# Designing a minibinder against the protease Prp

An isoleucine on a helix of Prp, the ribosomal processing cysteine protease from Eubacteriales, sits where two helices of a 92-residue minibinder meet the target. All complexes here are models, and the binding outcomes drawn from them are predictions, not measurements.

Target sequence: MIKITIYRNADKQYVRLHCIGHAGFARAGEDIVCAGVSALVINTLNAMEKLTDETFEADTDQTSGLIDVRFQTPVRHDGKLLLDTLVLGLQDIQNQYGTDYSLLTFKEV

Starting binder: SKEEELIDFILNIIENMIDNLEALAKKKGVEDVEEFVKEAKEYYLDELKKLVAKYKKALKDGDEDEVDKLYEEISENIDDFLKVNLEIWSIQ

Backbone model:
């Protein structure tokens, strides 16, 4: 299972994306759903780097499946659009496959 | 099927990720970017496309043992590529 926590400030601006969990060792059906979640998250990081001027630190650990992205300033318009798109994709996967594979949570900071 | 649709969705994402891999690798300081990108495309994307084609044929033929085998091979290929892409983010 992959747990995704999206941190937003009081103004609903994104400040941190935290993902943890393992895809690729679970049962066969669980591997593909978890792989899809991971692909969405990683593709969004790549897109943030290519398409926006956002500055952030990314800590990763392949053993735990950690991806922890901390934005230096609240994410601006273009980055917000990318992260909103990620949230829609993660919600769709969770709605279709349930919370056995992925769980999306929001936290206010 | 749900699994087939998800596999197609992921394949499209990975194809796009590899199409943009050179720019990301250069920006993050990967050594020998051209060889890195060539190997990623050949070892992961080209192989994934072959595996997905075989998977779809096995589904059409009703070959359940082959479907299960290819599903695992596809999953491993995807996971291995995602780890390679994620390592780029660990470069200072």
């Amino acid at each position: 299972m992959i747990k995704i926590t999206i941190y937003r400030n009081a103004d609903k601006q994104y400040v941190r994306l935290h993902c943890i969990g393992h895809a690729g060792f679970a049962r066969a059906g669980e591997d593909i759903v978890c792989a899809g979640v991971s692909a969405l998250v990683i593709n969004t990081l790549n897109a943030m780097e290519k398409l926006t001027d956002e500055t952030f630190e990314a800590d990763t650990d392949q053993t735990s499946g950690l991806i922890d992205v901390r934005f230096q300033t609240p994410v601006r318009h273009d980055g917000k659009l990318l992260l909103d798109t990620l949230v829609l994709g993660l919600q769709d996967i969770q709605n279709q496959y349930g919370t056995d594979y992925s769980l999306l949570t929001f936290k206010e900071v | 099927s749900k699994e087939e649709e998800l596999i197609d969705f992921i394949l499209n994402i990975i194809e796009n990720m590899i199409d943009n891999l050179e720019a990301l690798a250069k920006k993050k300081g990967v050594e020998d970017v051209e060889e890195f990108v060539k190997e990623a495309k050949e070892y992961y994307l080209d192989e994934l496309k072959k595996l997905v084609a075989k998977y779809k044929k096995a589904l059409k033929d009703g070959d359940e043992d082959e479907v299960d085998k290819l599903y695992e091979e596809i999953s491993e290929n995807i996971d291995d590529f995602l780890k390679v892409n994620l390592e780029i983010w660990s470069i200072q």

That isoleucine is the target's I42, and the binder approaches it with helices 1 and 3. Every edit is to the binder, and each mutant is built from and compared with the current lead, initially the starting design.

1. What does E72L+L82I do in helix 3? Predicted binding is reduced. I82 keeps target S38 and I42 but trades A39 for A35, while L72 gains a contact with target A28. Elsewhere, the salt bridge from binder K28 to target E49 disappears. Branching nearer the backbone may alter the fit at 82, though either edit could be responsible.

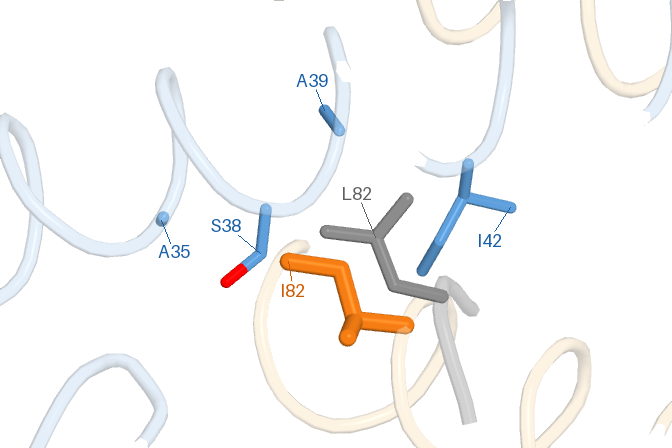
L82I beside target A35, S38, A39 and I42, with the old side chain gray, the new one orange and target residues blue. In every panel, a dashed line is a polar contact in that particular model; the discussion ignores those that don't recur across predictions.

2. How does I7Y+K83I fare? It is predicted to bind far worse. Y7 still lies against target I32 and I83 against Q62, but the backbone hydrogen bond to Q62 goes, as does binder K28's salt bridge. These modest changes do not readily explain so large a drop.

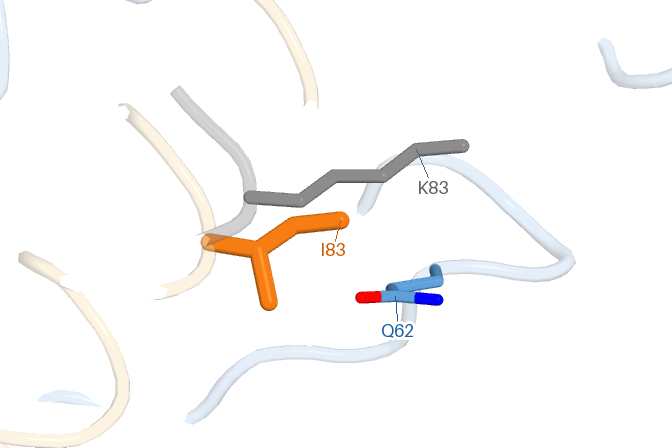
K83I beside target Q62.

3. What follows from N85A+E87D in helix 3? The pair is computed to be strongly unfavorable. N85 rests on target I42 and hydrogen-bonds to N46, whereas alanine has no amide for that bond and hardly reaches I42. D87 gains a hydrogen bond to target Q62, which apparently cannot compensate.

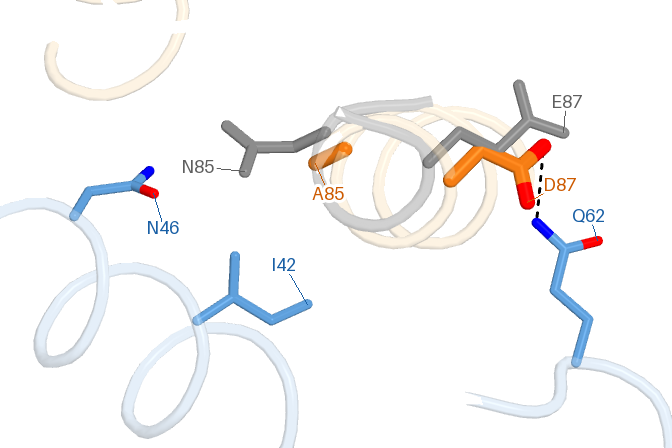
N85A and E87D with target I42, N46 and Q62.

4. Does K2L+I78F change predicted binding? It is greatly reduced. L2 shifts from target Y97 to Q96, giving up a backbone hydrogen bond. F78 covers target I32 and A35, which isoleucine only grazes, so added hydrophobic contact is no guarantee of a better prediction.

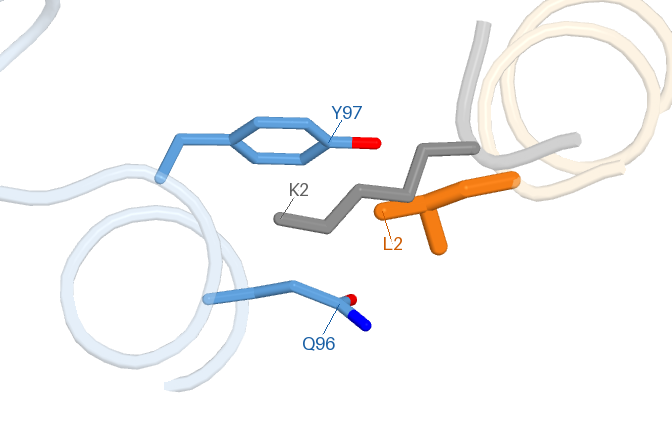
K2L with target Q96 and Y97.

5. What is the effect of I10M+D79T? It is predicted to be highly deleterious. M10 keeps target G36 but exchanges I32 for A39, and T79 loses aspartate's contact with target G24. Binder K2 also loses its bond to target Y97, and L6 its packing there, suggesting that helix 1 sits less well.

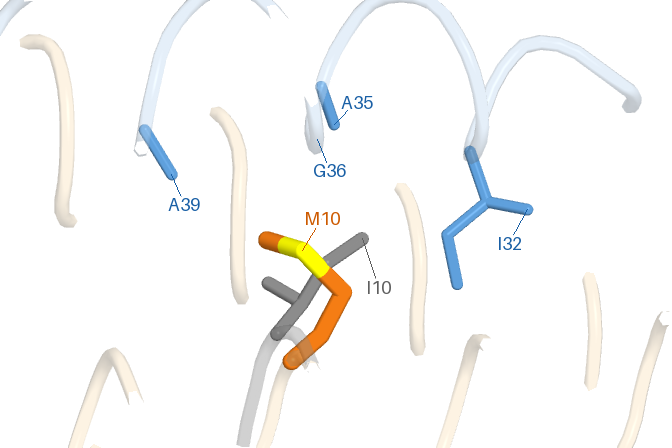
I10M among target I32, A35, G36 and A39.

6. How does L6Q+F9L+Y71I compare? This mutant is predicted to bind much worse. Q6 hydrogen-bonds to target Y97 but abandons leucine's packing against I32, V33 and Y97. L9 loses hold of target L40, and I71 keeps I32 but loses the bond to G29's backbone. Lost hydrophobic packing in helix 1 is a plausible cause.

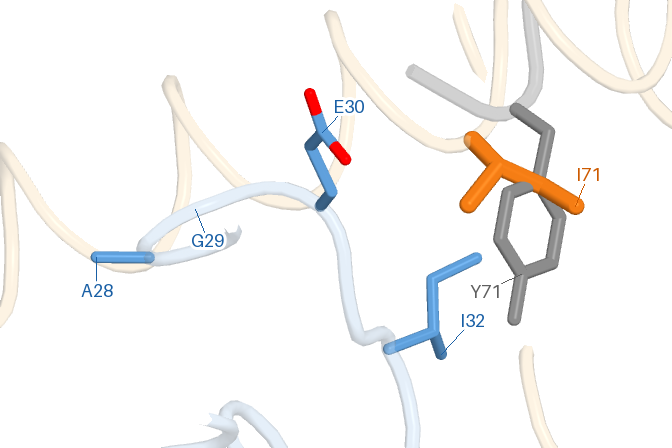
Y71I near target A28, G29, E30 and I32.

7. What happens with L6S+E72N? Predicted binding is sharply reduced, and the model cannot place the binder reliably. E72 has no stable target contact to lose, so suspicion falls on S6, which is small and polar where leucine meets the target's hydrophobic I32 and V33.

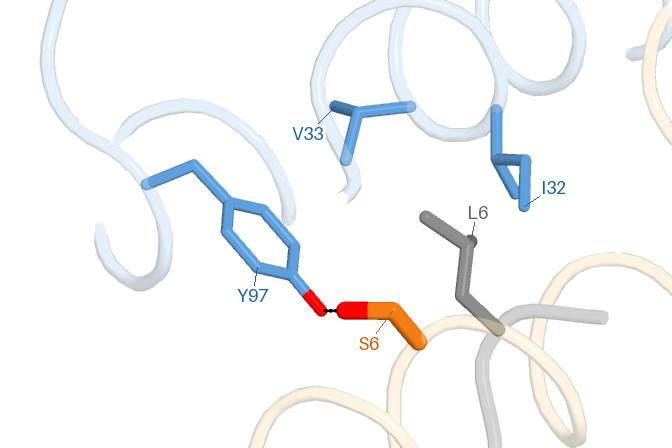
L6S with target I32, V33 and Y97.

8. How does K28R+L86F turn out? It is computed to be very unfavorable. R28 preserves the salt bridge to target E49, though not the packing. F86 keeps target I42, T60 and I67 and adds Q62, while binder K83 loses its backbone bond to Q62. The ring may crowd this spot, but the contacts leave the cause unclear.

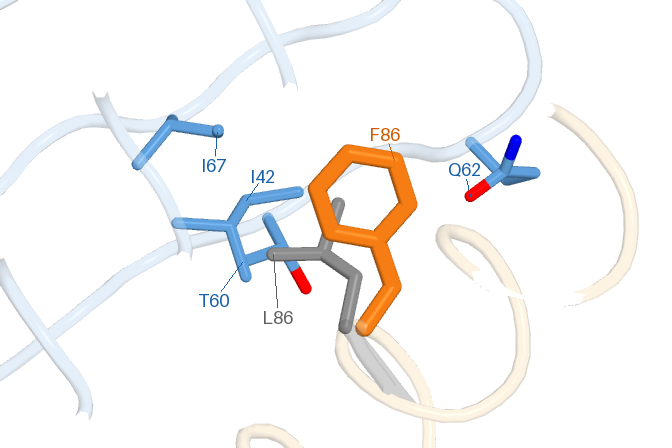
L86F among target I42, T60, Q62 and I67.

9. What comes of M17Y+W89Q? The mutant is predicted to bind far worse, and its position on the target is uncertain. In the current lead, M17 rests on target I42 and N43, and W89 covers L45, E49, F56 and A58. A rigid ring may not fit at 17, or glutamine may be too polar at 89.

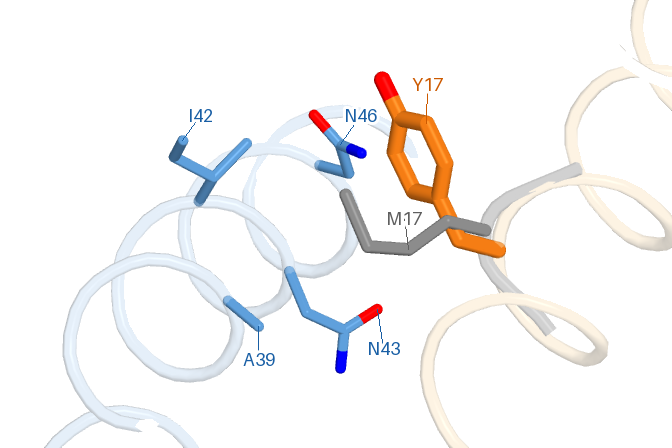
M17Y laid onto the earlier design's pose, with target A39, I42, N43 and N46.

10. What does L6V+L82Q do? The pair is predicted to be strongly deleterious, with no dependable binding arrangement. Valine stays hydrophobic but may be too short to span target I32, V33 and Y97. Glutamine brings a polar amide to where L82 lies against target S38, A39 and I42.

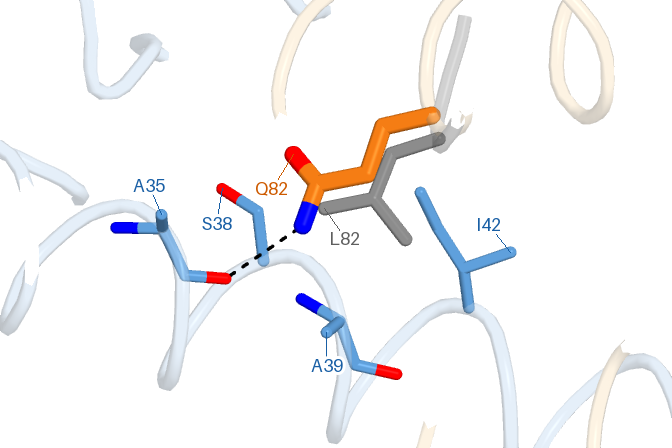
L82Q with target A35, S38, A39 and I42.

11. How does L6K+L24K in helix 1 perform? Predicted binding is much reduced, and the modeled complex is unreliable. L24 lies against target N46 and E49, where lysine might find an acidic partner. K6, however, would bring a charge to the target's I32 and V33, where shedding its water is probably costly.

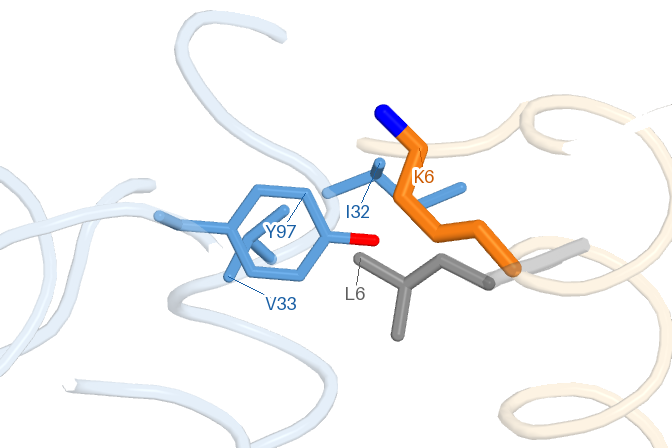
L6K with target I32, V33 and Y97.

12. What is the outcome of I13L+W89L? Predicted binding is improved, and this mutant becomes the current lead. L13 keeps isoleucine's contacts with target A39, L40 and N43. L89 lies against target L45 and N46, giving up tryptophan's hydrogen bond and wider reach, while binder S90 now bonds to the backbone of target A58. A smaller hydrophobic side chain may let helix 3 settle better, though neither edit is tested alone.

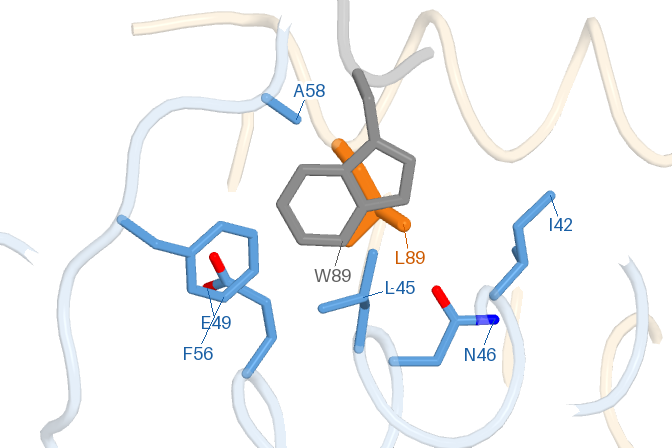
W89L with target I42, L45, N46, E49, F56 and A58.

13. What does D79L+N85T+Q92K bring? It is computed to be highly unfavorable, and no convincing complex emerges. In the current lead, D79 and Q92 only brush the target, whereas N85 contacts I42 and bonds to N46. Threonine may be too short for that bond, which would fit the result with alanine.

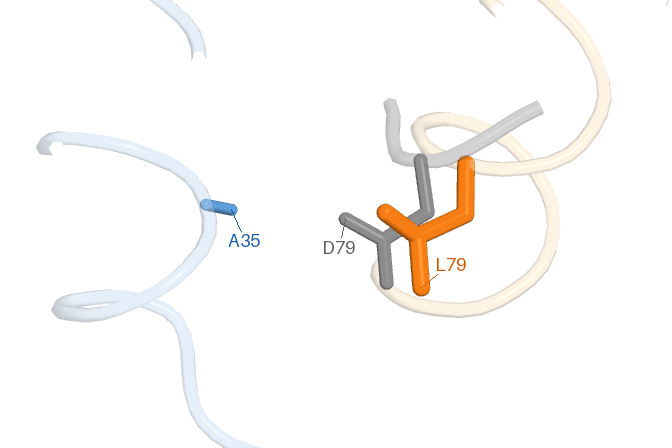
D79L laid onto the earlier design's pose, beside target A35.

14. How does E72Y+L82R in helix 3 fare? It is predicted to bind much worse. Y72 removes an acid from beside target E30 but forms no lasting contact. R82 keeps target S38 and I42 and bonds to Q62, yet loses A39. Every replacement tried at 82 loses that contact or a reliable complex, suggesting that leucine's shape matters.

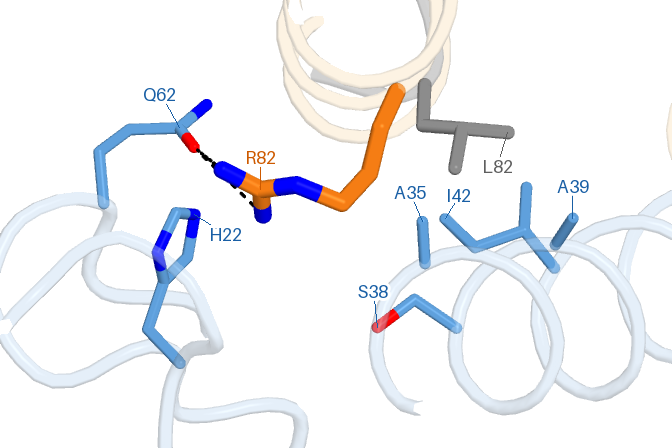
L82R among target H22, A35, S38, A39, I42 and Q62.

15. What results from L6A+N20G+E87P? The combination is predicted to be severely deleterious, leaving the binder's placement in doubt. Alanine removes most of the side chain facing target I32, V33 and Y97, and glycine cannot make N20's hydrogen bond to target K50. Glycine and proline also tend to destabilize helices, so any of these edits could contribute.

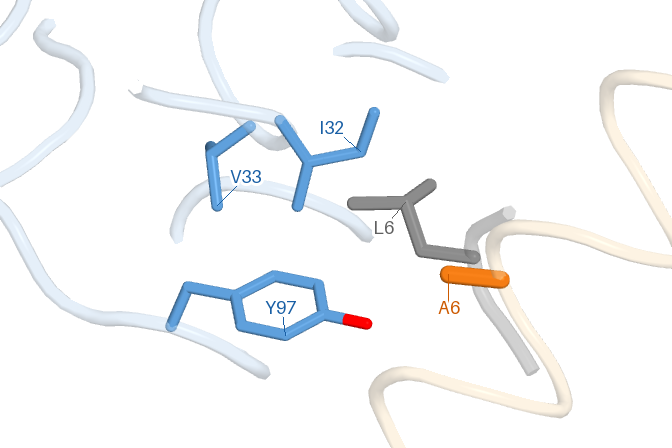
L6A laid onto the earlier design's pose, with target I32, V33 and Y97.

16. How does E3D+S90V compare? The pair is predicted to be beneficial and carries forward into the current lead. E3 has no persistent target contact, but D3 hydrogen-bonds to target Y97 through both side chain and backbone. V90 loses the bond to target A58 and only skims A58 and T60. The shorter acid may secure the start of helix 1, although its contribution is not isolated.

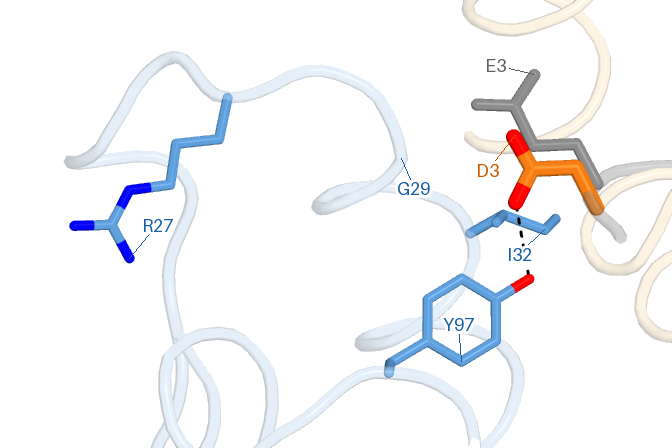
E3D near target R27, G29, I32 and Y97.

17. What is the effect of Y71A+E72K+S75A in helix 3? It is predicted to bind better and becomes the current lead. A71 gives up tyrosine's bond to the backbone of target I32 and most of its packing, while binder I74 now meets I32. K72 forms a salt bridge with target D31, and A75 rests against D31 too. Opposite charges and a closer fit may explain the gain, which belongs to the edits as a group.

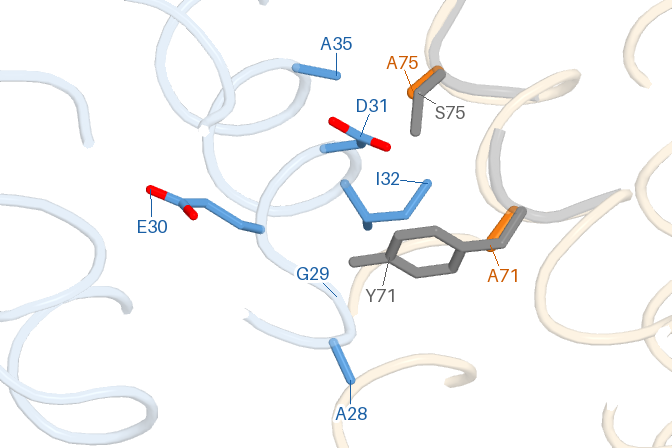
Y71A and S75A with target A28, G29, E30, D31, I32 and A35.

The best design overall is this last mutant, carrying E3D+I13L+Y71A+E72K+S75A+W89L+S90V. It is predicted to bind far better than the start, and its interface is modeled with confidence.

Final binder: SKDEELIDFILNLIENMIDNLEALAKKKGVEDVEEFVKEAKEYYLDELKKLVAKYKKALKDGDEDEVDKLAKEIAENIDDFLKVNLEILVIQ

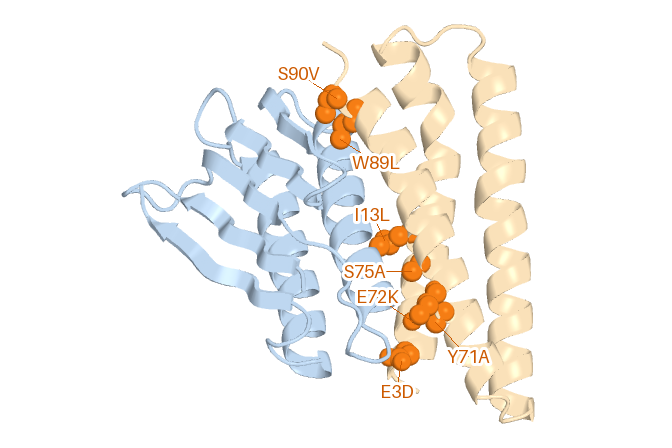
The final complex, with the target pale blue, the binder pale orange and side chains that differ from the start as orange spheres.

What does this target want? The predictions favor a hydrophobic center of mostly medium-sized side chains. In helix 1, L6 covers target I32, V33 and Y97, while F9, I10, L13 and M17 follow the target helix from G36 to N43. In helix 3, L82 and L86 flank target I42, and L89 meets L45 and F56. Around this center they favor well-placed polar partners: binder K2 and D3 for target Y97, N85 for N46, N20 for K50, K27 and K28 for E49, and K72 for D31, with alanines nearby at 71 and 75.

The predictions argue against smaller, polar or charged replacements for L6, against replacing L82 or shortening N85, and more tentatively against aromatic rings at 17 and 86 or glycine and proline within the helices. Since every mutant combines edits, these preferences remain inferences.